# Tuning a Minibinder Against a DUF1573 Protein

The target is a bacterial DUF1573 domain-containing protein, possibly shown only in part. Its binding site spans strands, neighbouring loops and a helical segment.

Target sequence: MMHFKSTPFTGGIKLVVLIAITLVSNSSFAQNEASNENIGSFTFEEEIIDYGTIQQNDNGLRTFKFTNSGYAPIVISKIKTTCGCTVPYYAKKPILPGESSMINIKYATSRVGRFSKAITVISNADISQKRLQIKGNVISNKTVSLNQ

The starting design is a helical minibinder of 94 residues: SEEEEKFKEKVKKFKEEFNKRLGAFRKEVRSIPNPSEEELKKMMATLEELMADLDKMSKEIEKFDGLEEDDEDIDKLEIETIKWIVAVYTELLQ

A model of the two together, with the target as the first chain:
Amino acid sequence: MMHFKSTPFTGGIKLVVLIAITLVSNSSFAQNEASNENIGSFTFEEEIIDYGTIQQNDNGLRTFKFTNSGYAPIVISKIKTTCGCTVPYYAKKPILPGESSMINIKYATSRVGRFSKAITVISNADISQKRLQIKGNVISNKTVSLNQ
Amino acid sequence: SEEEEKFKEKVKKFKEEFNKRLGAFRKEVRSIPNPSEEELKKMMATLEELMADLDKMSKEIEKFDGLEEDDEDIDKLEIETIKWIVAVYTELLQ
Repeated sequence: MMHFKSTPFTGGIKLVVLIAITLVSNSSFAQNEASNENIGSFTFEEEIIDYGTIQQNDNGLRTFKFTNSGYAPIVISKIKTTCGCTVPYYAKKPILPGESSMINIKYATSRVGRFSKAITVISNADISQKRLQIKGNVISNKTVSLNQ
Repeated sequence: SEEEEKFKEKVKKFKEEFNKRLGAFRKEVRSIPNPSEEELKKMMATLEELMADLDKMSKEIEKFDGLEEDDEDIDKLEIETIKWIVAVYTELLQ
């Protein structure tokens, strides 16, 4: 068992070491807030999800999976979408370095036709307004054209 | 419209006041280079209040067309505020 003793030599050497540690520490919190050294980064498995050709009212739920490949936690503030999209899920807690998480997007597949929609992820990451995309083509069921 | 003009003035006043609050927060942080756990928790509470106010304003802006510049300004304030939240959170983990 290693026993760590305090030595009676407390003069210049220990004082200099304590001063050096203190000086280094004092420069890190308040001054490194905007530093890229301690910043999160998104690495998405896919940044564009193509639904392909799908039937009207098919399942519109898709998932963007990502890892924080940076060196600081990521907090997602909000996710901006255009008409026809909702965001059922994204992590509200910090995503730590090396941790993976997901963003769920739901497109309104009741809307027939081709679509291309932008999704913007607002965060503290290095790309603070990260752009994602969904696209596809919804074809009509044609089984519901009833006579009035 | 009169309602739209009143809201634009509300947004301008909000941005001015928010920048004063965030500036005061930054000044306080610089005055405490080695904050205690209690001081960090107080900083976090302040930042959470700031984020709540930004979220509320962002939702109000969404009700109006033609406020894209103001919406972008709010996004920038959110990003700065979140950067502070992460910095304080990281210190609390230690």

All structures here are computed rather than measured, so read every effect on binding as a prediction. Swaps always refer to the binder, and each variant is built on and compared with the incumbent, the best design so far.

## Facing the strands and the N124 loop

Variant 1. In binder helix 3, E78 forms a salt bridge with target K78 and a hydrogen bond with target S77. Binder I79 rests on target I122 and S128, and binder K83 on target N124. What does E78R/I79V/K83Y do?

Result: The variant is expected to be a weaker binder, and it cannot be placed reliably on the target. Arginine may repel target K78, but its effect cannot be separated from those of the other swaps.

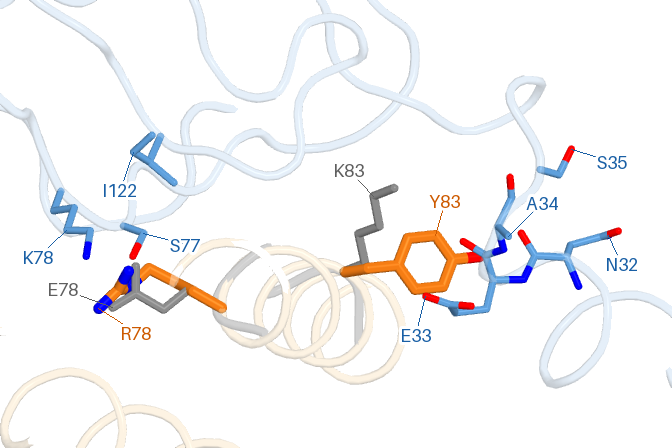
K83Y and E78R are overlaid on the earlier pose near target E33, S77 and K78, with old side chains gray, new ones orange and target residues blue. Only one of the repeated predictions is pictured each time, with dashes for its possible hydrogen bonds; the discussion ignores those that don't recur across predictions.

Variant 2. Binder I82, in helix 3, sits against target V75, S77 and N124. How does I82M, with its longer, unbranched side chain, fare?

Result: A large predicted loss, with no dependable bound arrangement. Methionine may reach farther than this spot allows.

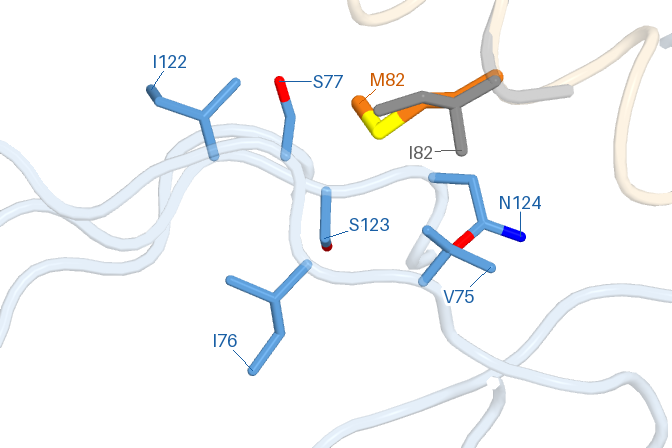
I82M is overlaid on the earlier pose beside target V75, S77 and N124.

Variant 3. Binder E72, in helix 3, hydrogen-bonds to target Q129. What happens when E72D shortens the side chain but keeps its charge?

Result: Predicted binding is essentially unchanged, and the starting design remains the incumbent. Aspartate only grazes target Q129, which suggests that the hydrogen bond contributes little.

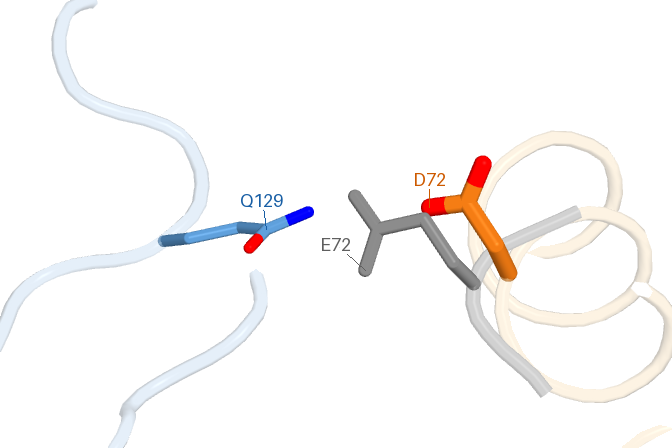
E72D is shown with target Q129.

Variant 4. Binder S58, in helix 2, hydrogen-bonds to target K78. What follows from S58W?

Result: This is expected to be a much weaker binder, and its placement is uncertain. Tryptophan removes the hydroxyl and probably crowds the target lysine.

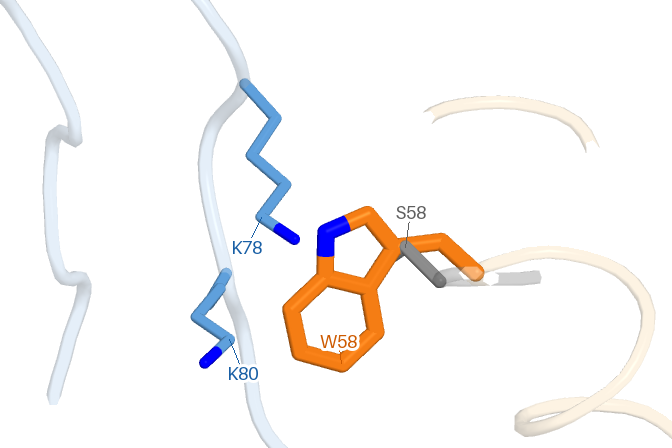
S58W is overlaid on the earlier pose near target K78 and K80.

Variant 5. Binder I82 still lies against target V75, S77 and N124. What does the small, polar side chain of I82S do there?

Result: A large predicted gain makes this the incumbent. Serine keeps contact with target V75 and hydrogen-bonds to the backbone of target N124. Elsewhere, binder E78 loses its hydrogen bond to target S77, and binder W84 leaves target E33. A compact hydroxyl seems to satisfy the loop backbone without crowding it.

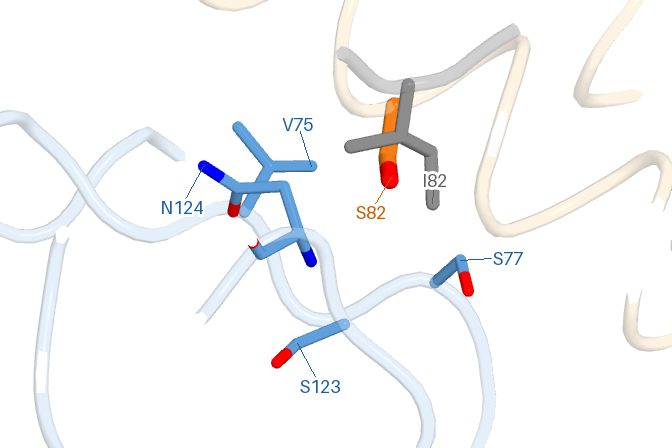
I82S is shown among target V75, S77, S123 and N124.

## Around the loops and the helical segment

Variant 6. Binder L93, at the end of helix 3, only brushes target L96. How does L93F compare?

Result: A predicted loss. Phenylalanine finds no lasting contact with the target, so its larger surface apparently buys nothing. The contacts otherwise say little about the cause.

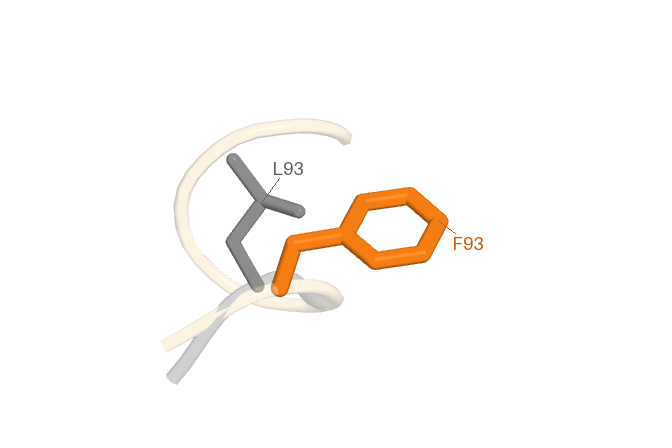
L93F is shown with the old binder overlaid on the new pose and no target residue close enough to draw.

Variant 7. Binder S82 touches target V75 and bonds to the backbone of target N124. What is the effect of another polar side chain, S82N?

Result: Predicted binding falls sharply, and no trustworthy pose emerges. Polarity alone appears insufficient. With serine ahead of isoleucine, methionine and asparagine, small size and hydrogen-bond geometry probably both matter.

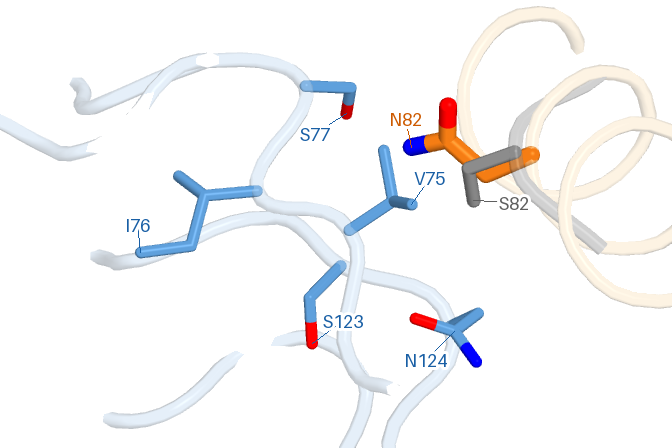
S82N is overlaid on the earlier pose beside target V75, S77 and N124.

Variant 8. Binder L40 in helix 2 and A87 in helix 3 each graze target F29, while binder Y89 lies against target P94 and L96. What does L40K/A87M/Y89A do?

Result: The variant is expected to be a far weaker binder, with its pose unresolved. Removing the tyrosine ring from a nonpolar patch is a plausible cause, though either other swap could contribute.

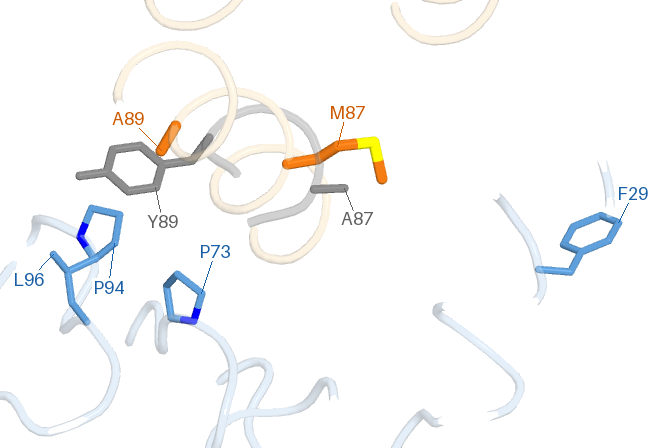
Y89A and A87M are shown with target F29, P73, P94 and L96.

Variant 9. Binder R30, in helix 1, has no persistent contact with the target. Does R30V matter?

Result: It brings a predicted loss. Valine also lacks a steady partner, but the pose shifts and binder D75 comes against target I122. These contacts do not explain the loss, although valine's poor fit in helices might play a part.

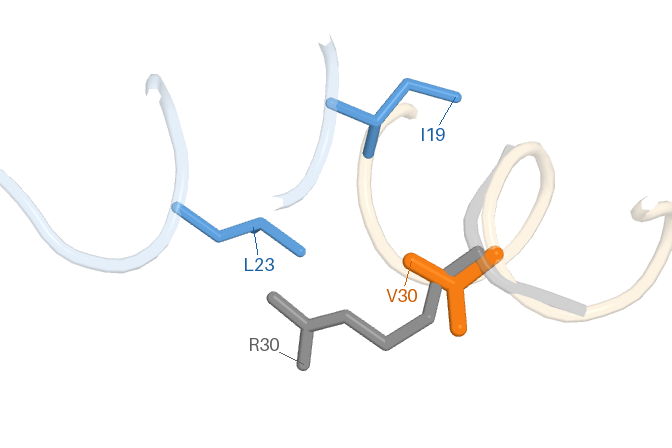
R30V is shown near target I19 and L23, with the old binder overlaid on the new pose.

Variant 10. Binder A87 makes only glancing contact with target F29. What changes with the long, charged side chain of A87K?

Result: Predicted binding stays about level, and the swap is not kept. Lysine merely skims target F29 and N32, consistent with a tolerant position at the rim.

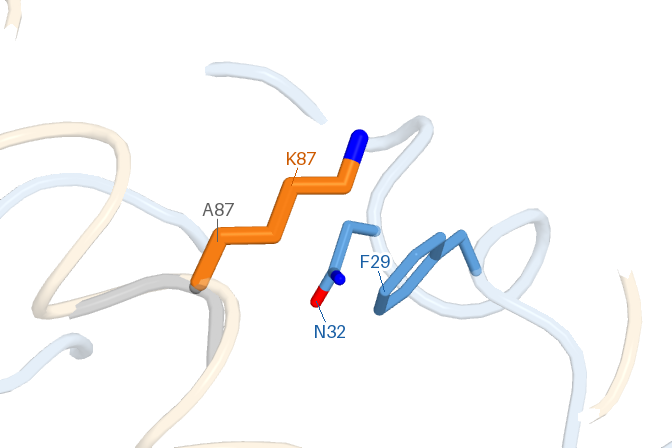
A87K is shown near target F29 and N32, with the old binder overlaid on the new pose.

## Beside target lysines K78 and K80

Variant 11. In the incumbent, which carries only I82S, binder E78 lies along target K78 and forms a salt bridge with it. How does E78H fare?

Result: It is expected to be a stronger binder and becomes the incumbent. Histidine gives up the salt bridge and nestles against target S77 and K78. The fit of its ring may be worth more than the charge pair, since burying a carboxylate costs favorable contacts with water.

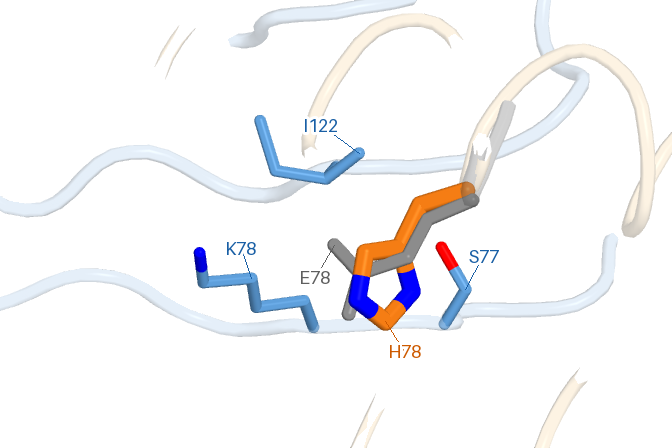
E78H is shown with target S77, K78 and I122.

Variant 12. In helix 3, binder D75 forms salt bridges with target K78 and K80. Binder S82 meets target V75 and the N124 backbone, and binder K83 also rests on target N124. What comes of D75F/S82N/K83L?

Result: A large predicted loss, without a reliable pose. S82N is very unfavorable alone in variant 7 and may suffice to explain this, so D75F and K83L cannot be judged individually.

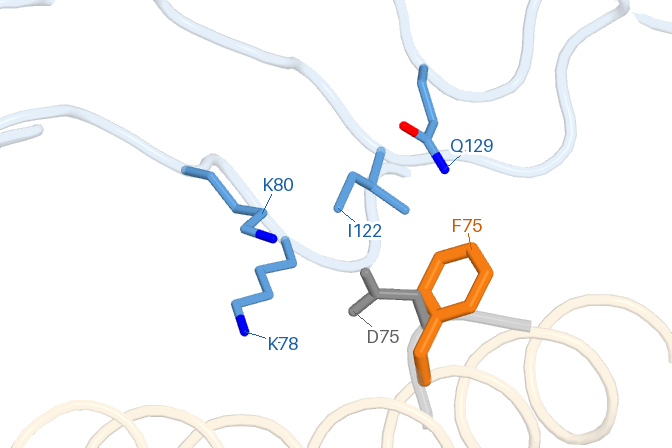
D75F is shown with target K78, K80, I122 and Q129.

Variant 13. In helix 2, binder D55 just reaches target S77, and binder E62 has no steady target partner. Binder D75 still pairs with both target lysines. What does D55Q/E62D/D75M do?

Result: A predicted gain carries all three swaps into the incumbent. Binder Q55 hydrogen-bonds to the backbone of target S77, D62 forms a salt bridge with target K78, and M75 lies across target K78, K80 and I122. Binder H78 gains a hydrogen bond to target S77, while target K78 loses its hydrogen bond to binder S58 and its salt bridge to binder D71. Methionine plausibly covers the lysines' nonpolar stems while D62 takes over charge pairing, but no single swap can be credited.

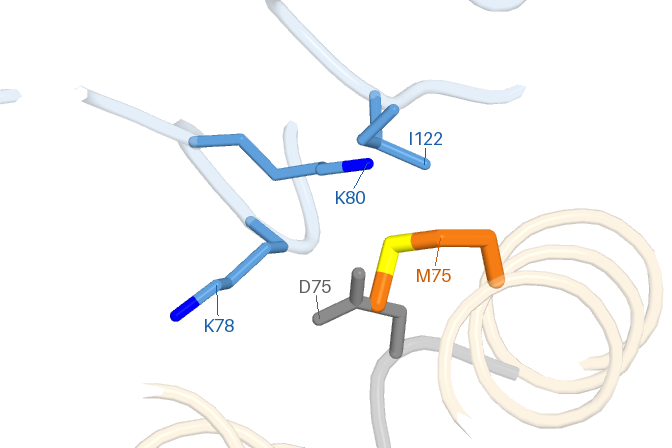
D75M is shown with target K78, K80 and I122.

## Across the wider binding face

Variant 14. Binder V29, in helix 1, rests on target F29, which binder L40 lightly touches. Binder E91, in helix 3, meets the same ring and hydrogen-bonds to target N32. How does V29M/L40P/E91R compare?

Result: There is no clear predicted change, so the incumbent stays. The pose shifts, and none of the new side chains holds a steady target contact. The contacts do not explain this tolerance, which is surprising given that proline tends to disrupt helices.

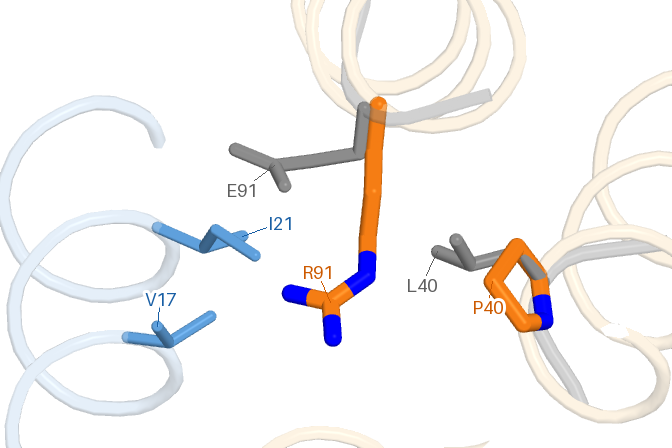
E91R and L40P are shown with target V17 and I21, the old binder overlaid on the new pose.

Variant 15. Binder R30 has no lasting target contact, binder S58 leans on target K78, and binder D71 in helix 3 forms a salt bridge with target K80. What follows from R30K/S58G/D71E?

Result: A much weaker binder is expected. Binder K30 remains unpartnered, G58 bonds through its backbone to target K78, and E71 keeps the salt bridge while pressing against target K80. The pose shifts, however, and binder Y89 leaves target P73. Glycine may loosen helix 2, but the local contacts do not account for so large a loss.

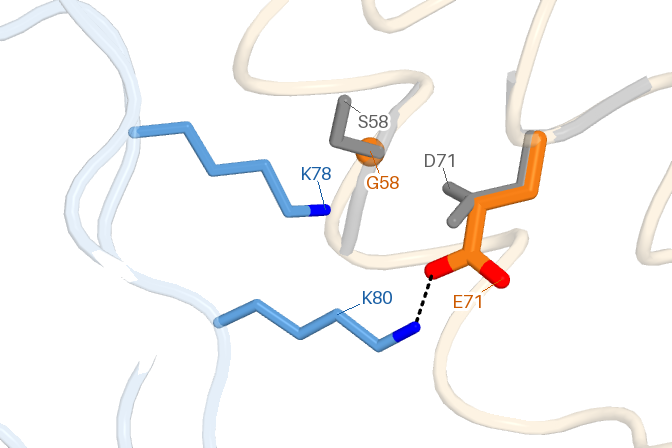
D71E and S58G are shown with target K78 and K80, the old binder overlaid on the new pose.

Variant 16. Binder Y89, in helix 3, lies against target P73, P94 and L96. What happens when Y89I replaces its ring with a branched, nonpolar side chain?

Result: The predicted loss is large. The binder adopts a different pose, in which isoleucine has no stable target contact. A broad aromatic ring probably spans this proline-rich patch in a way that isoleucine cannot.

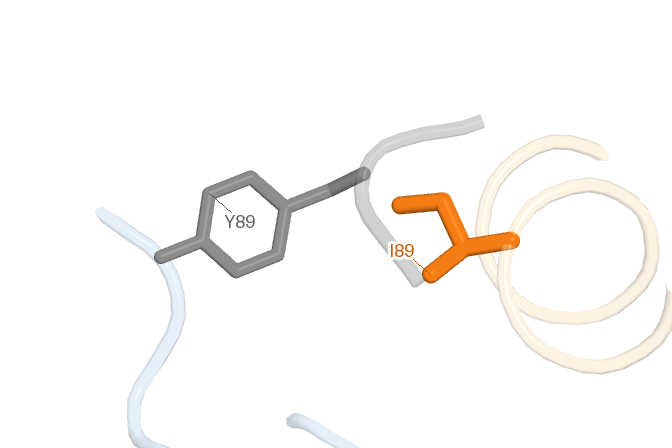
Y89I is shown with the old binder overlaid on the new pose and no target residue near enough to draw.

## The whole interface

The best design is variant 13, which carries D55Q/E62D/D75M/E78H/I82S and is expected to be a much stronger binder than the starting design.

Final sequence: SEEEEKFKEKVKKFKEEFNKRLGAFRKEVRSIPNPSEEELKKMMATLEELMADLQKMSKEIDKFDGLEEDDEDIMKLHIETSKWIVAVYTELLQ

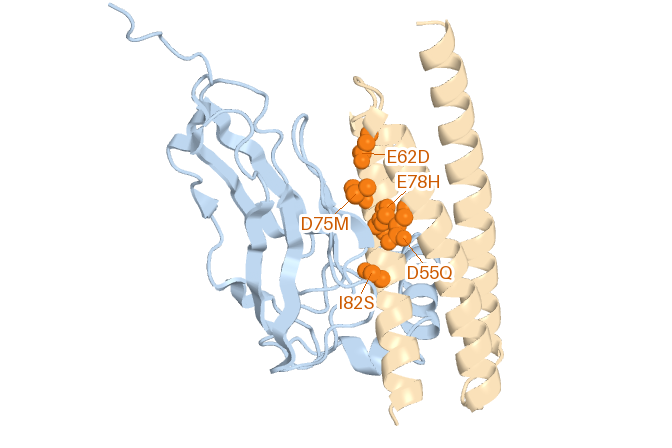
The final complex shows the target in pale blue and the binder in pale orange, with side chains that differ from the start as orange spheres.

The predictions favor an interface built mainly on binder helix 3. Single swaps give the clearest guidance: a small serine at 82 to bond with the target N124 backbone, histidine at 78 against target S77 and K78, and an aromatic tyrosine at 89 over target P73, P94 and L96.

Around the target lysines, the predictions favor a mix of nonpolar cover and polar partners. Binder M75 supplies the cover, D62 an acid for target K78, and Q55 a hydrogen bond to the target S77 backbone, though these are supported only as a group. Binder D71 pairs with target K80, and binder I79 and V86 add nonpolar contact, but none is tested alone. Binder positions 72 and 87 appear more forgiving, as do some contacts with target F29.

The predictions argue against larger side chains at binder position 82, tryptophan at 58 and removal of the ring at 89. They also disfavor R30V and L93F, so a position with little target contact is not necessarily free to change.